# Tuning a nanobody against Arabidopsis non-specific lipid-transfer protein 2

The starting design is a 115-residue nanobody (VHH) with no reliably predicted position on its target, non-specific lipid-transfer protein 2 from Arabidopsis thaliana. All the structures and binding changes here come from computation, not measurement.

Target sequence: LMSCGTVNGNLAGCIAYLTRGAPLTQGCCNGVTNLKNMASTTPDRQQACRCLQSAAKAVGPGLNTARAAGLPSACKVNIPYKISASTNCNTVR

Starting nanobody: QLQLVESGGGLVQAGGSMRLSCAASRNSGFIVYGWHRQAPGKQRELVAKIFIDYTDYADSVKGRFTISRDNTKNTVYLQMNSLKVEDTAVYYCAADDSDYDPEYWGQGTQVTVSS

Backbone model:
């Protein structure tokens, strides 16, 4: 399965955008694209979902949830399902 | 078993600086690192936490303390500047590898700030 270390490595460029109001960067969007491409099986997508929820909990109230929810669209990455802090990751297909 | 080992504490004069280090015996899967402190007769309090490059600080230390990490060394640092007598405490490193409540704790390192 994909590791949360790998997920976090691809998120690194996005943290300023998600937490401090910084502009969205190409580095962030490259990471989002990498995560989509790497999550090629249902177990990988479920694991990525769990890692993302753990990341959201680690940031807590500092997370801009609207930016988080809209990140795939903002990076023009097609993700056919929604991942949020409330998603049951076991239902991600 | 995860082990966290703090170092760098000691005696320092008020206004001075000190850097604490926390070496982890392993780092894969770690999500959040934190520094906590406990002064004599007081409750343990969060001082700083770091997740990737996201950092958060207790109000009492903002602008004076900086948390950072070096993934190549599995080490987290707390740079403490403009130290005050009220910063005197045992400082603990904490980590969490899958649950955002700190579960792994070091043994602590004493910081004493003299006037």
């Amino acid at each position: 399965l994909m590791s949360c270390g790998t997920v976090n490595g691809n998120l690194a460029g996005c943290i300023a955008y998600l937490t401090r109001g910084a502009p969205l960067t190409q580095g962030c969007c490259n990471g989002v694209t990498n995560l989509k491409n790497m999550a090629s099986t249902t177990p990988d997508r479920q694991q990525a979902c769990r890692c993302l929820q753990s990341a959201a909990k680690a940031v807590g109230p500092g997370l801009n949830t609207a930016r988080a929810a809209g990140l795939p669209s903002a990076c023009k990455v097609n993700i056919p399902y929604k991942i949020s802090a409330s998603t049951n990751c076991n239902t991600v297909r | 078993q995860l082990q966290l080992v703090e170092s760098g504490g000691g005696l320092v004069q008020a206004g001075g600086s000190m850097r604490l280090s926390c070496a982890a015996s392993r780092n894969s899967g770690f999500i959040v690192y934190g520094w906590h402190r406990q002064a004599p007769g007081k409750q343990r309090e969060l001082v700083a936490k770091i997740f990737i490059d996201y950092t958060d600080y207790a109000d009492s230390v903002k602008g004076r303390f900086t948390i950072s990490r070096d993934n190549t060394k599995n080490t987290v640092y707390l740079q403490m500047n403009s130290l005050k007598v009220e910063d005197t405490a045992v400082y603990y490193c904490a980590a969490d590898d899958s649950d955002y409540d700190p579960e792994y704790w070091g043994q602590g390192t004493q910081v004493t700030v003299s006037s």

Numbering runs sequentially along each chain, without an antibody scheme. Each variant is built on and compared with the baseline, meaning the best design so far.

## 1. V32M

The V32M variant is predicted to be a worse binder than the starting design, which remains the baseline. The swap replaces a compact, branched CDR1 side chain with a longer, flexible one. Neither version settles convincingly on the target, so there are no contacts to explain the difference.

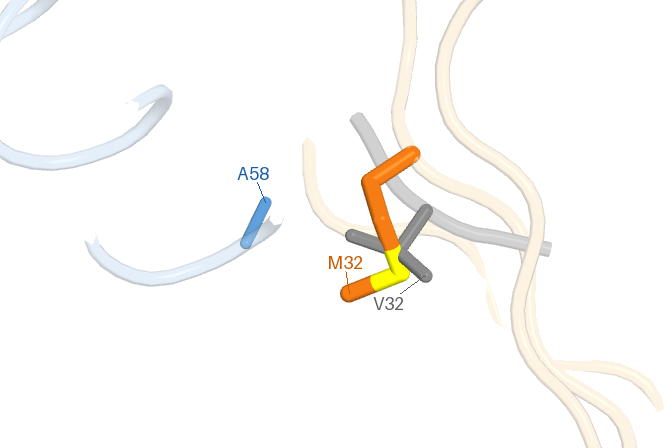
V32M near target A58, with the old side chain in gray, the new one in orange and the target in blue. The close-ups each come from a single predicted structure, whose polar contacts are dashed; a bond that most other predictions lack is treated as absent in the text.

## 2. V32L+I52L+D53S+E103L

With V32L+I52L+D53S+E103L, the modelled interface is about as good as the baseline's, and none of the swaps is kept. They reshape two hydrophobic side chains and remove two negative charges across the three CDRs. The nanobody's placement remains uncertain, and we can't tell whether the swaps are individually neutral or cancel out.

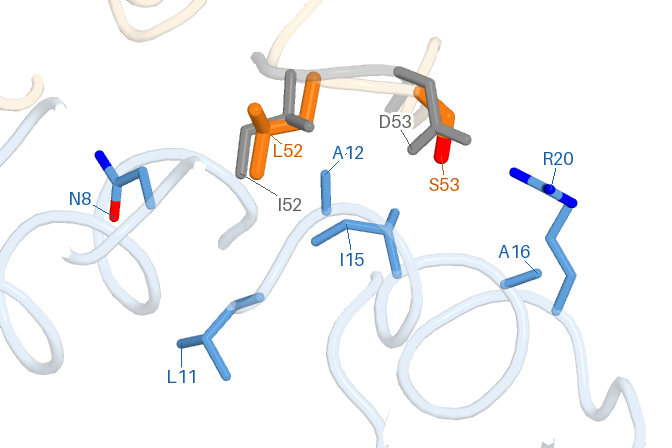
I52L and D53S with target N8, L11, A12, I15, A16 and R20.

## 3. F30Y

F30Y yields a binder expected to grip the target slightly more firmly, and it becomes the baseline. The nanobody now has a credible position, with Y30 in CDR1 lying against the target's helical residues G5 and N8.

Glycine leaves a helix surface open for a flat ring, and tyrosine's hydroxyl may suit the partly polar surroundings better than bare phenylalanine does. That is an inference, since F30 has no dependable contacts to compare.

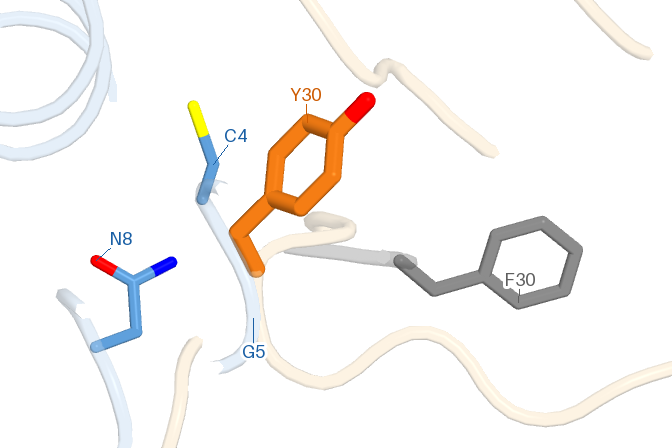
F30Y with target C4, G5 and N8, the old binder laid onto the new pose.

## 4. V32L+I52L+D53S+S98A

If V32L+I52L+D53S+S98A is made, predicted binding is far better, and all four swaps carry forward. Binder L32 keeps valine's contact with target A58, while L52 keeps isoleucine's with target N8, A12 and I15. D53S gives up contact with target I15 and a salt bridge to R20, and instead hydrogen-bonds to R20 through its own backbone.

In CDR3, S98 only grazes target S54, whereas A98 rests on target C4. Neighbouring D99 gains contact with target S3 and C4, plus a hydrogen bond to the G5 backbone. Better seating of CDR3 is a plausible explanation, but no swap gets individual credit. Variant 2 shares three of them, yet differs at binder positions 30, 98 and 103.

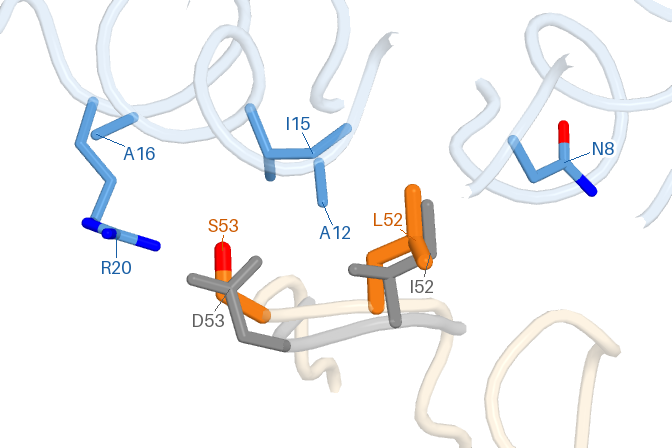
I52L and D53S with target N8, A12, I15, A16 and R20.

## 5. L52W+Y54Q+A98H

The L52W+Y54Q+A98H variant is computed to be a far worse binder, so the baseline stands. Before the swaps, binder L52 meets target N8, A12 and I15, binder Y54 covers target T19, V59 and G62, and binder A98 meets target C4. Afterwards the nanobody can't be placed reliably. Tryptophan and histidine may crowd snug sites, while glutamine removes a broad aromatic face, but these effects can't be separated.

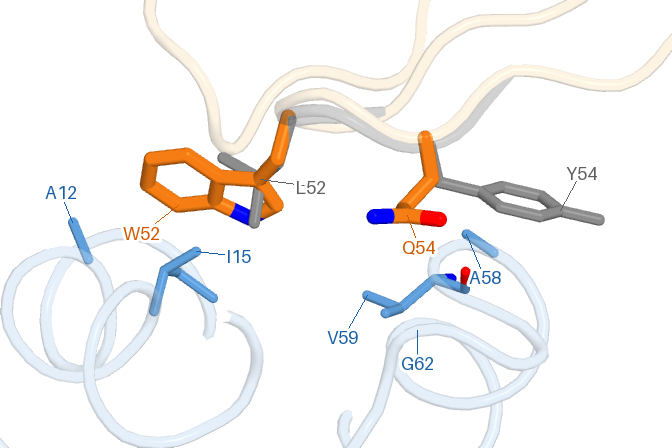
Y54Q and L52W with target A12, I15, A58, V59 and G62, the old binder superimposed on the new pose.

## 6. S28I

For S28I, the predicted interface is far worse than the baseline's, and serine stays. S28 in CDR1 has no consistent target contact, and isoleucine merely brushes target G5.

The larger changes are elsewhere. Binder Y30 loses target G5, and D99 loses both target S3 and its hydrogen bond to the C4 backbone. Binder S53 gains target I15, while Y100 gains target C4 and a hydrogen bond to the R50 backbone. This suggests a shifted fit in which the new contacts don't repay the lost ones.

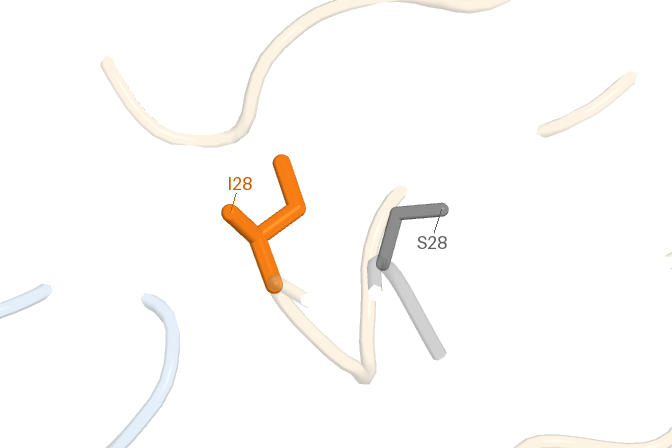
S28I, with no target residue close enough to be drawn.

## 7. L32M+L52Y+S53Y

L32M+L52Y+S53Y gives a binder modelled to hold the target far less firmly, and the set is dropped. In the baseline, L32 touches target A58, L52 sits against target N8, A12 and I15, and the S53 backbone bonds to target R20. The variant has no trustworthy binding arrangement. Two adjacent tyrosines may be too bulky for this part of CDR2, though methionine could also contribute.

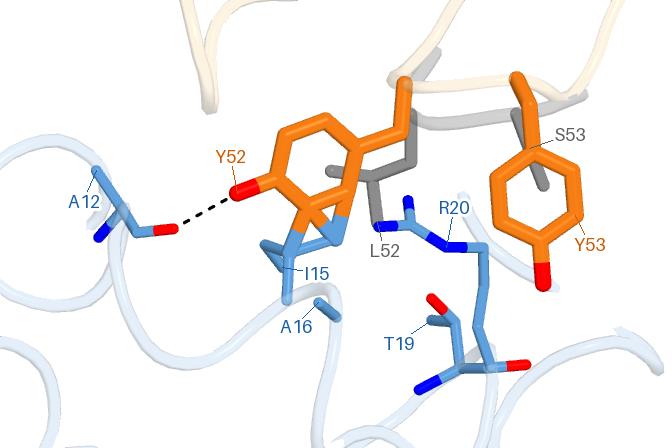
L52Y and S53Y with target A12, I15, A16, T19 and R20, the old binder laid onto the new pose.

## 8. G29E

With G29E, binding is expected to be better, and E29 joins the baseline. Neither glycine nor glutamate makes a lasting target contact from this CDR1 position, so contacts don't explain the gain. Replacing a flexible glycine might steady the loop beside binder Y30.

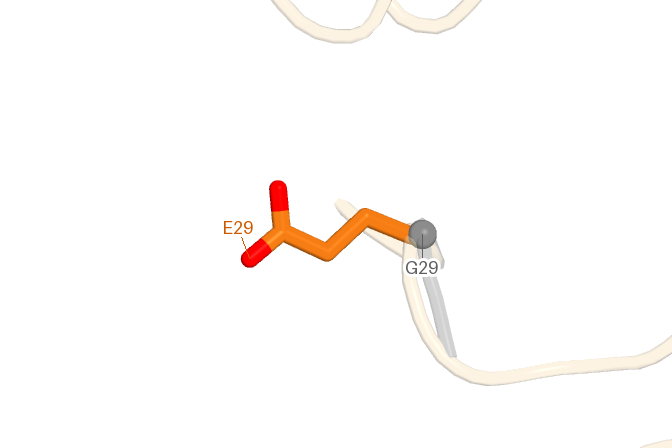
G29E, with no target residue within drawing distance.

## 9. L32M

The L32M variant is predicted to be a worse binder than the baseline and is set aside. Both side chains touch target A58, so the partner is unchanged. Methionine has now lost as a single swap against both valine and leucine, which suggests that a compact shape suits this spot better than a long, flexible one.

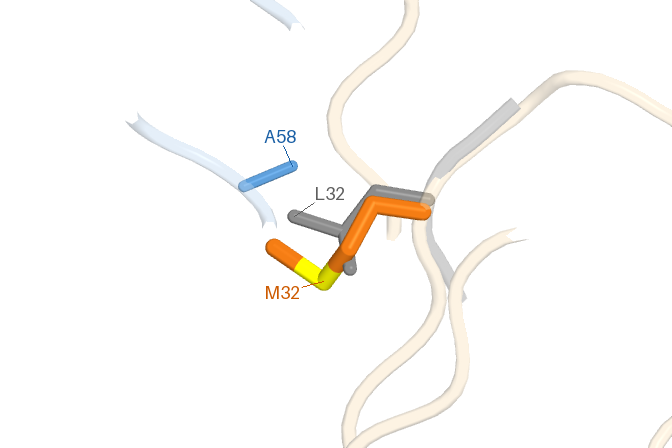
L32M beside target A58.

## 10. F51I

The computed interface for F51I is far worse, and the baseline keeps phenylalanine. F51 in CDR2 spans target N8, A55, A58 and V59, linking two helical stretches. With isoleucine, the nanobody no longer has a well-defined position. Being hydrophobic is apparently not enough here, and the ring's reach and flat face probably matter.

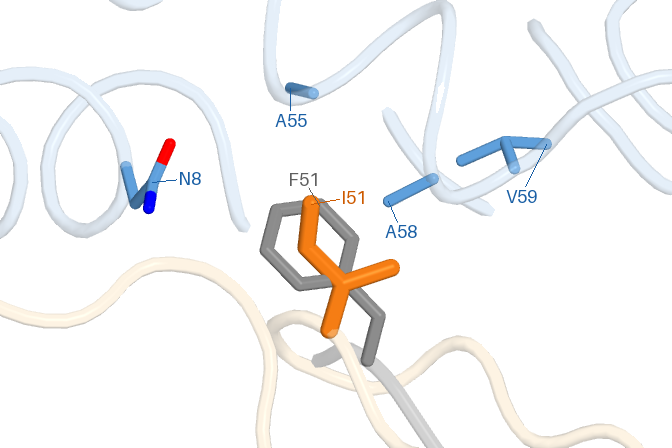
F51I with target N8, A55, A58 and V59.

## 11. S53I

S53I yields a binder predicted to grip far less firmly, so serine is retained. S53 hydrogen-bonds to target R20 through its backbone, while the variant's placement is too uncertain to assign contacts. Isoleucine has the same backbone atoms, but its bulky, beta-branched side chain may disfavor the loop shape that presents them.

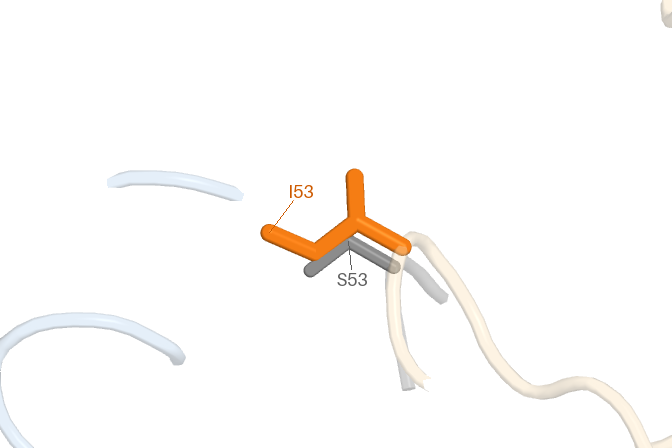
S53I with the old binder laid onto the new pose and no target residue near enough to draw.

## 12. A98Y

If A98Y is made, modelled binding is far poorer, and alanine stays. Tyrosine still touches target C4, but binder Y30 loses its backbone hydrogen bond to target N8, L32 loses target A58, and F51 loses target N8.

New hydrogen bonds form from binder Y30 to the target's G5 backbone, and from binder Y100 to the backbone and side chain of target S54. The large ring seems to lever CDR1 and CDR2 out of place, at a cost those bonds don't cover.

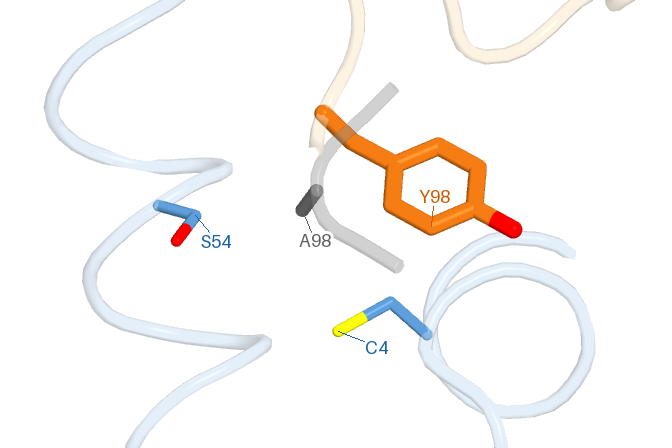
A98Y with target C4 and S54.

## 13. K49L

The K49L variant is expected to be a far worse binder and is not kept. K49 in CDR2 hydrogen-bonds to the backbone of target A58, and after the swap no dependable binding position emerges. Leucine's side chain can't donate that bond, so the loss may reflect a missing polar anchor.

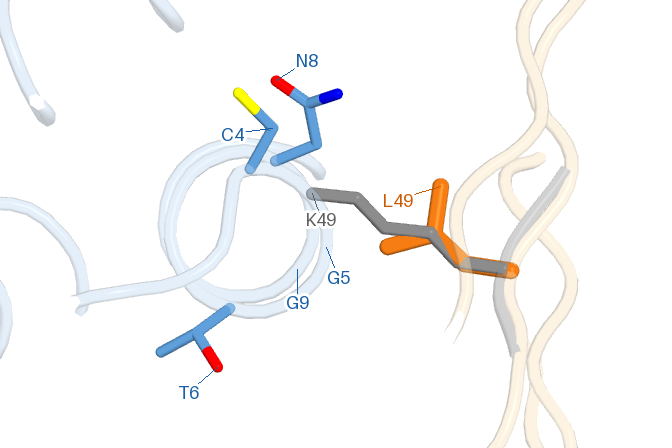
K49L with target C4, G5, T6, N8 and G9, the old binder superimposed on the new pose.

## 14. Y30T+A98T+D99H

For Y30T+A98T+D99H, the predicted interface is far worse, leaving the baseline unchanged. Binder Y30 covers target G5, N8 and G9, and its backbone bonds to N8. Binder A98 meets target C4, while D99 touches target S3 and C4 and bonds to the C4 and G5 backbones.

The variant can't be positioned with confidence. Aspartate suits the exposed backbone NH groups at the start of a helix, so histidine may be a poor substitute. Losing the tyrosine ring or enlarging the alanine could matter just as much.

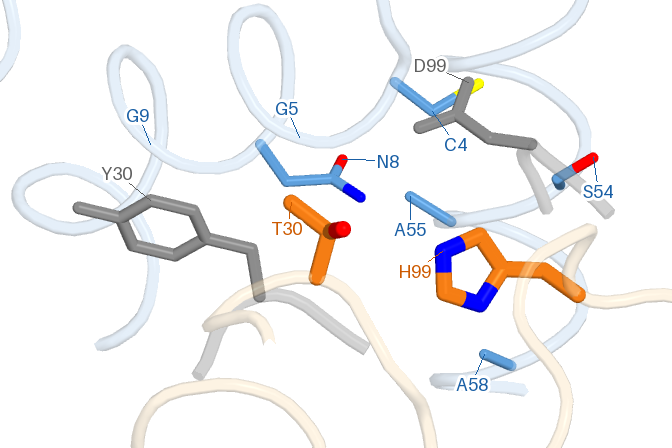
Y30T and D99H with target C4, G5, N8, G9, S54, A55 and A58.

## 15. L32P+D56H+P102K

L32P+D56H+P102K produces a binder computed to hold the target more firmly, and all three swaps enter the baseline. P32 keeps leucine's contact with target A58. Binder positions 56 and 102 have no persistent contact before or after, and Y30 stops resting against target N8.

The contacts therefore don't account for the improvement. Proline might help preshape CDR1, or the other swaps might act through charge or loop flexibility, but none is tested alone.

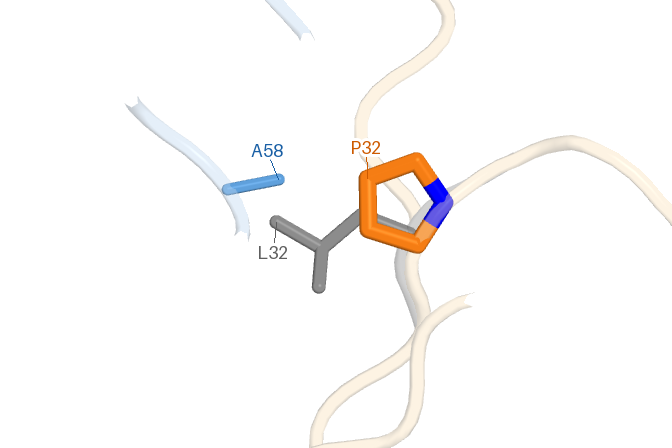
L32P beside target A58.

## 16. I31M

With I31M, binding is predicted to be slightly better, and the swap is kept. Neither side chain steadily touches the target, so the effect is probably indirect. Adjacent Y30 regains its packing against target N8, and binder D99 trades its hydrogen bond to the target's G5 backbone for one to target Q47.

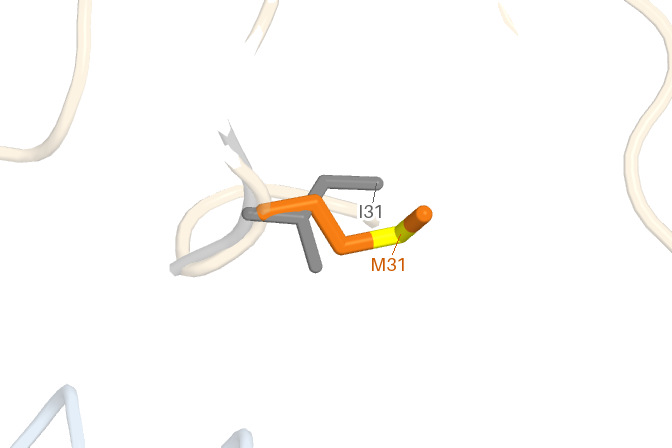
I31M, with no target residue close enough to appear.

## The best design and what this target wants

The best design is variant 16, which is predicted to bind far better than the start and has a confidently modelled interface. It carries G29E+F30Y+I31M+V32P+I52L+D53S+D56H+S98A+P102K.

Final sequence: QLQLVESGGGLVQAGGSMRLSCAASRNSEYMPYGWHRQAPGKQRELVAKIFLSYTHYADSVKGRFTISRDNTKNTVYLQMNSLKVEDTAVYYCAADDADYDKEYWGQGTQVTVSS

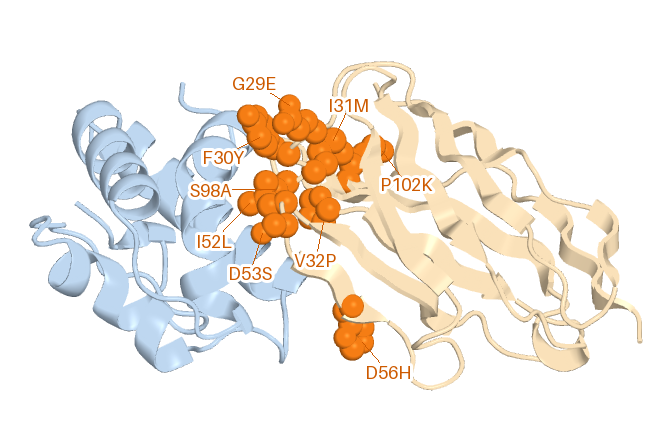
The whole final complex, with the target in pale blue, the binder in pale orange and side chains that differ from the start as orange spheres.

The predictions favor aromatic rings laid across the target's largely helical surface. Binder Y30 covers target G5, N8 and G9, and binder F51 bridges target N8, A55, A58 and V59. Binder Y54, never swapped alone, covers target T19, V59 and G62 and bonds to the V59 backbone. Around these rings, modestly sized nonpolar residues fare best: P32 against target A58, L52 against target N8, A12 and I15, and A98 against target C4.

The favored polar contacts mostly involve a backbone on one side. Binder K49 bonds to the target's A58 backbone, and binder D99 to the target's C4 backbone and Q47. The backbones of binder Y30 and S53 bond to target N8 and R20, respectively. Positions without steady contacts count too, with glutamate preferred at binder position 29 and methionine slightly preferred at 31.

On the binder, the predictions argue against methionine at 32, isoleucine at 28 or 53, a large ring at 98, and aliphatic replacements for K49 or F51. Aromatics at 52 also fare badly, though only combinations test them. Added bulk calls for caution even when it brings new hydrogen bonds, because the predictions favor preserving the fit around target S3 to N8 and A58.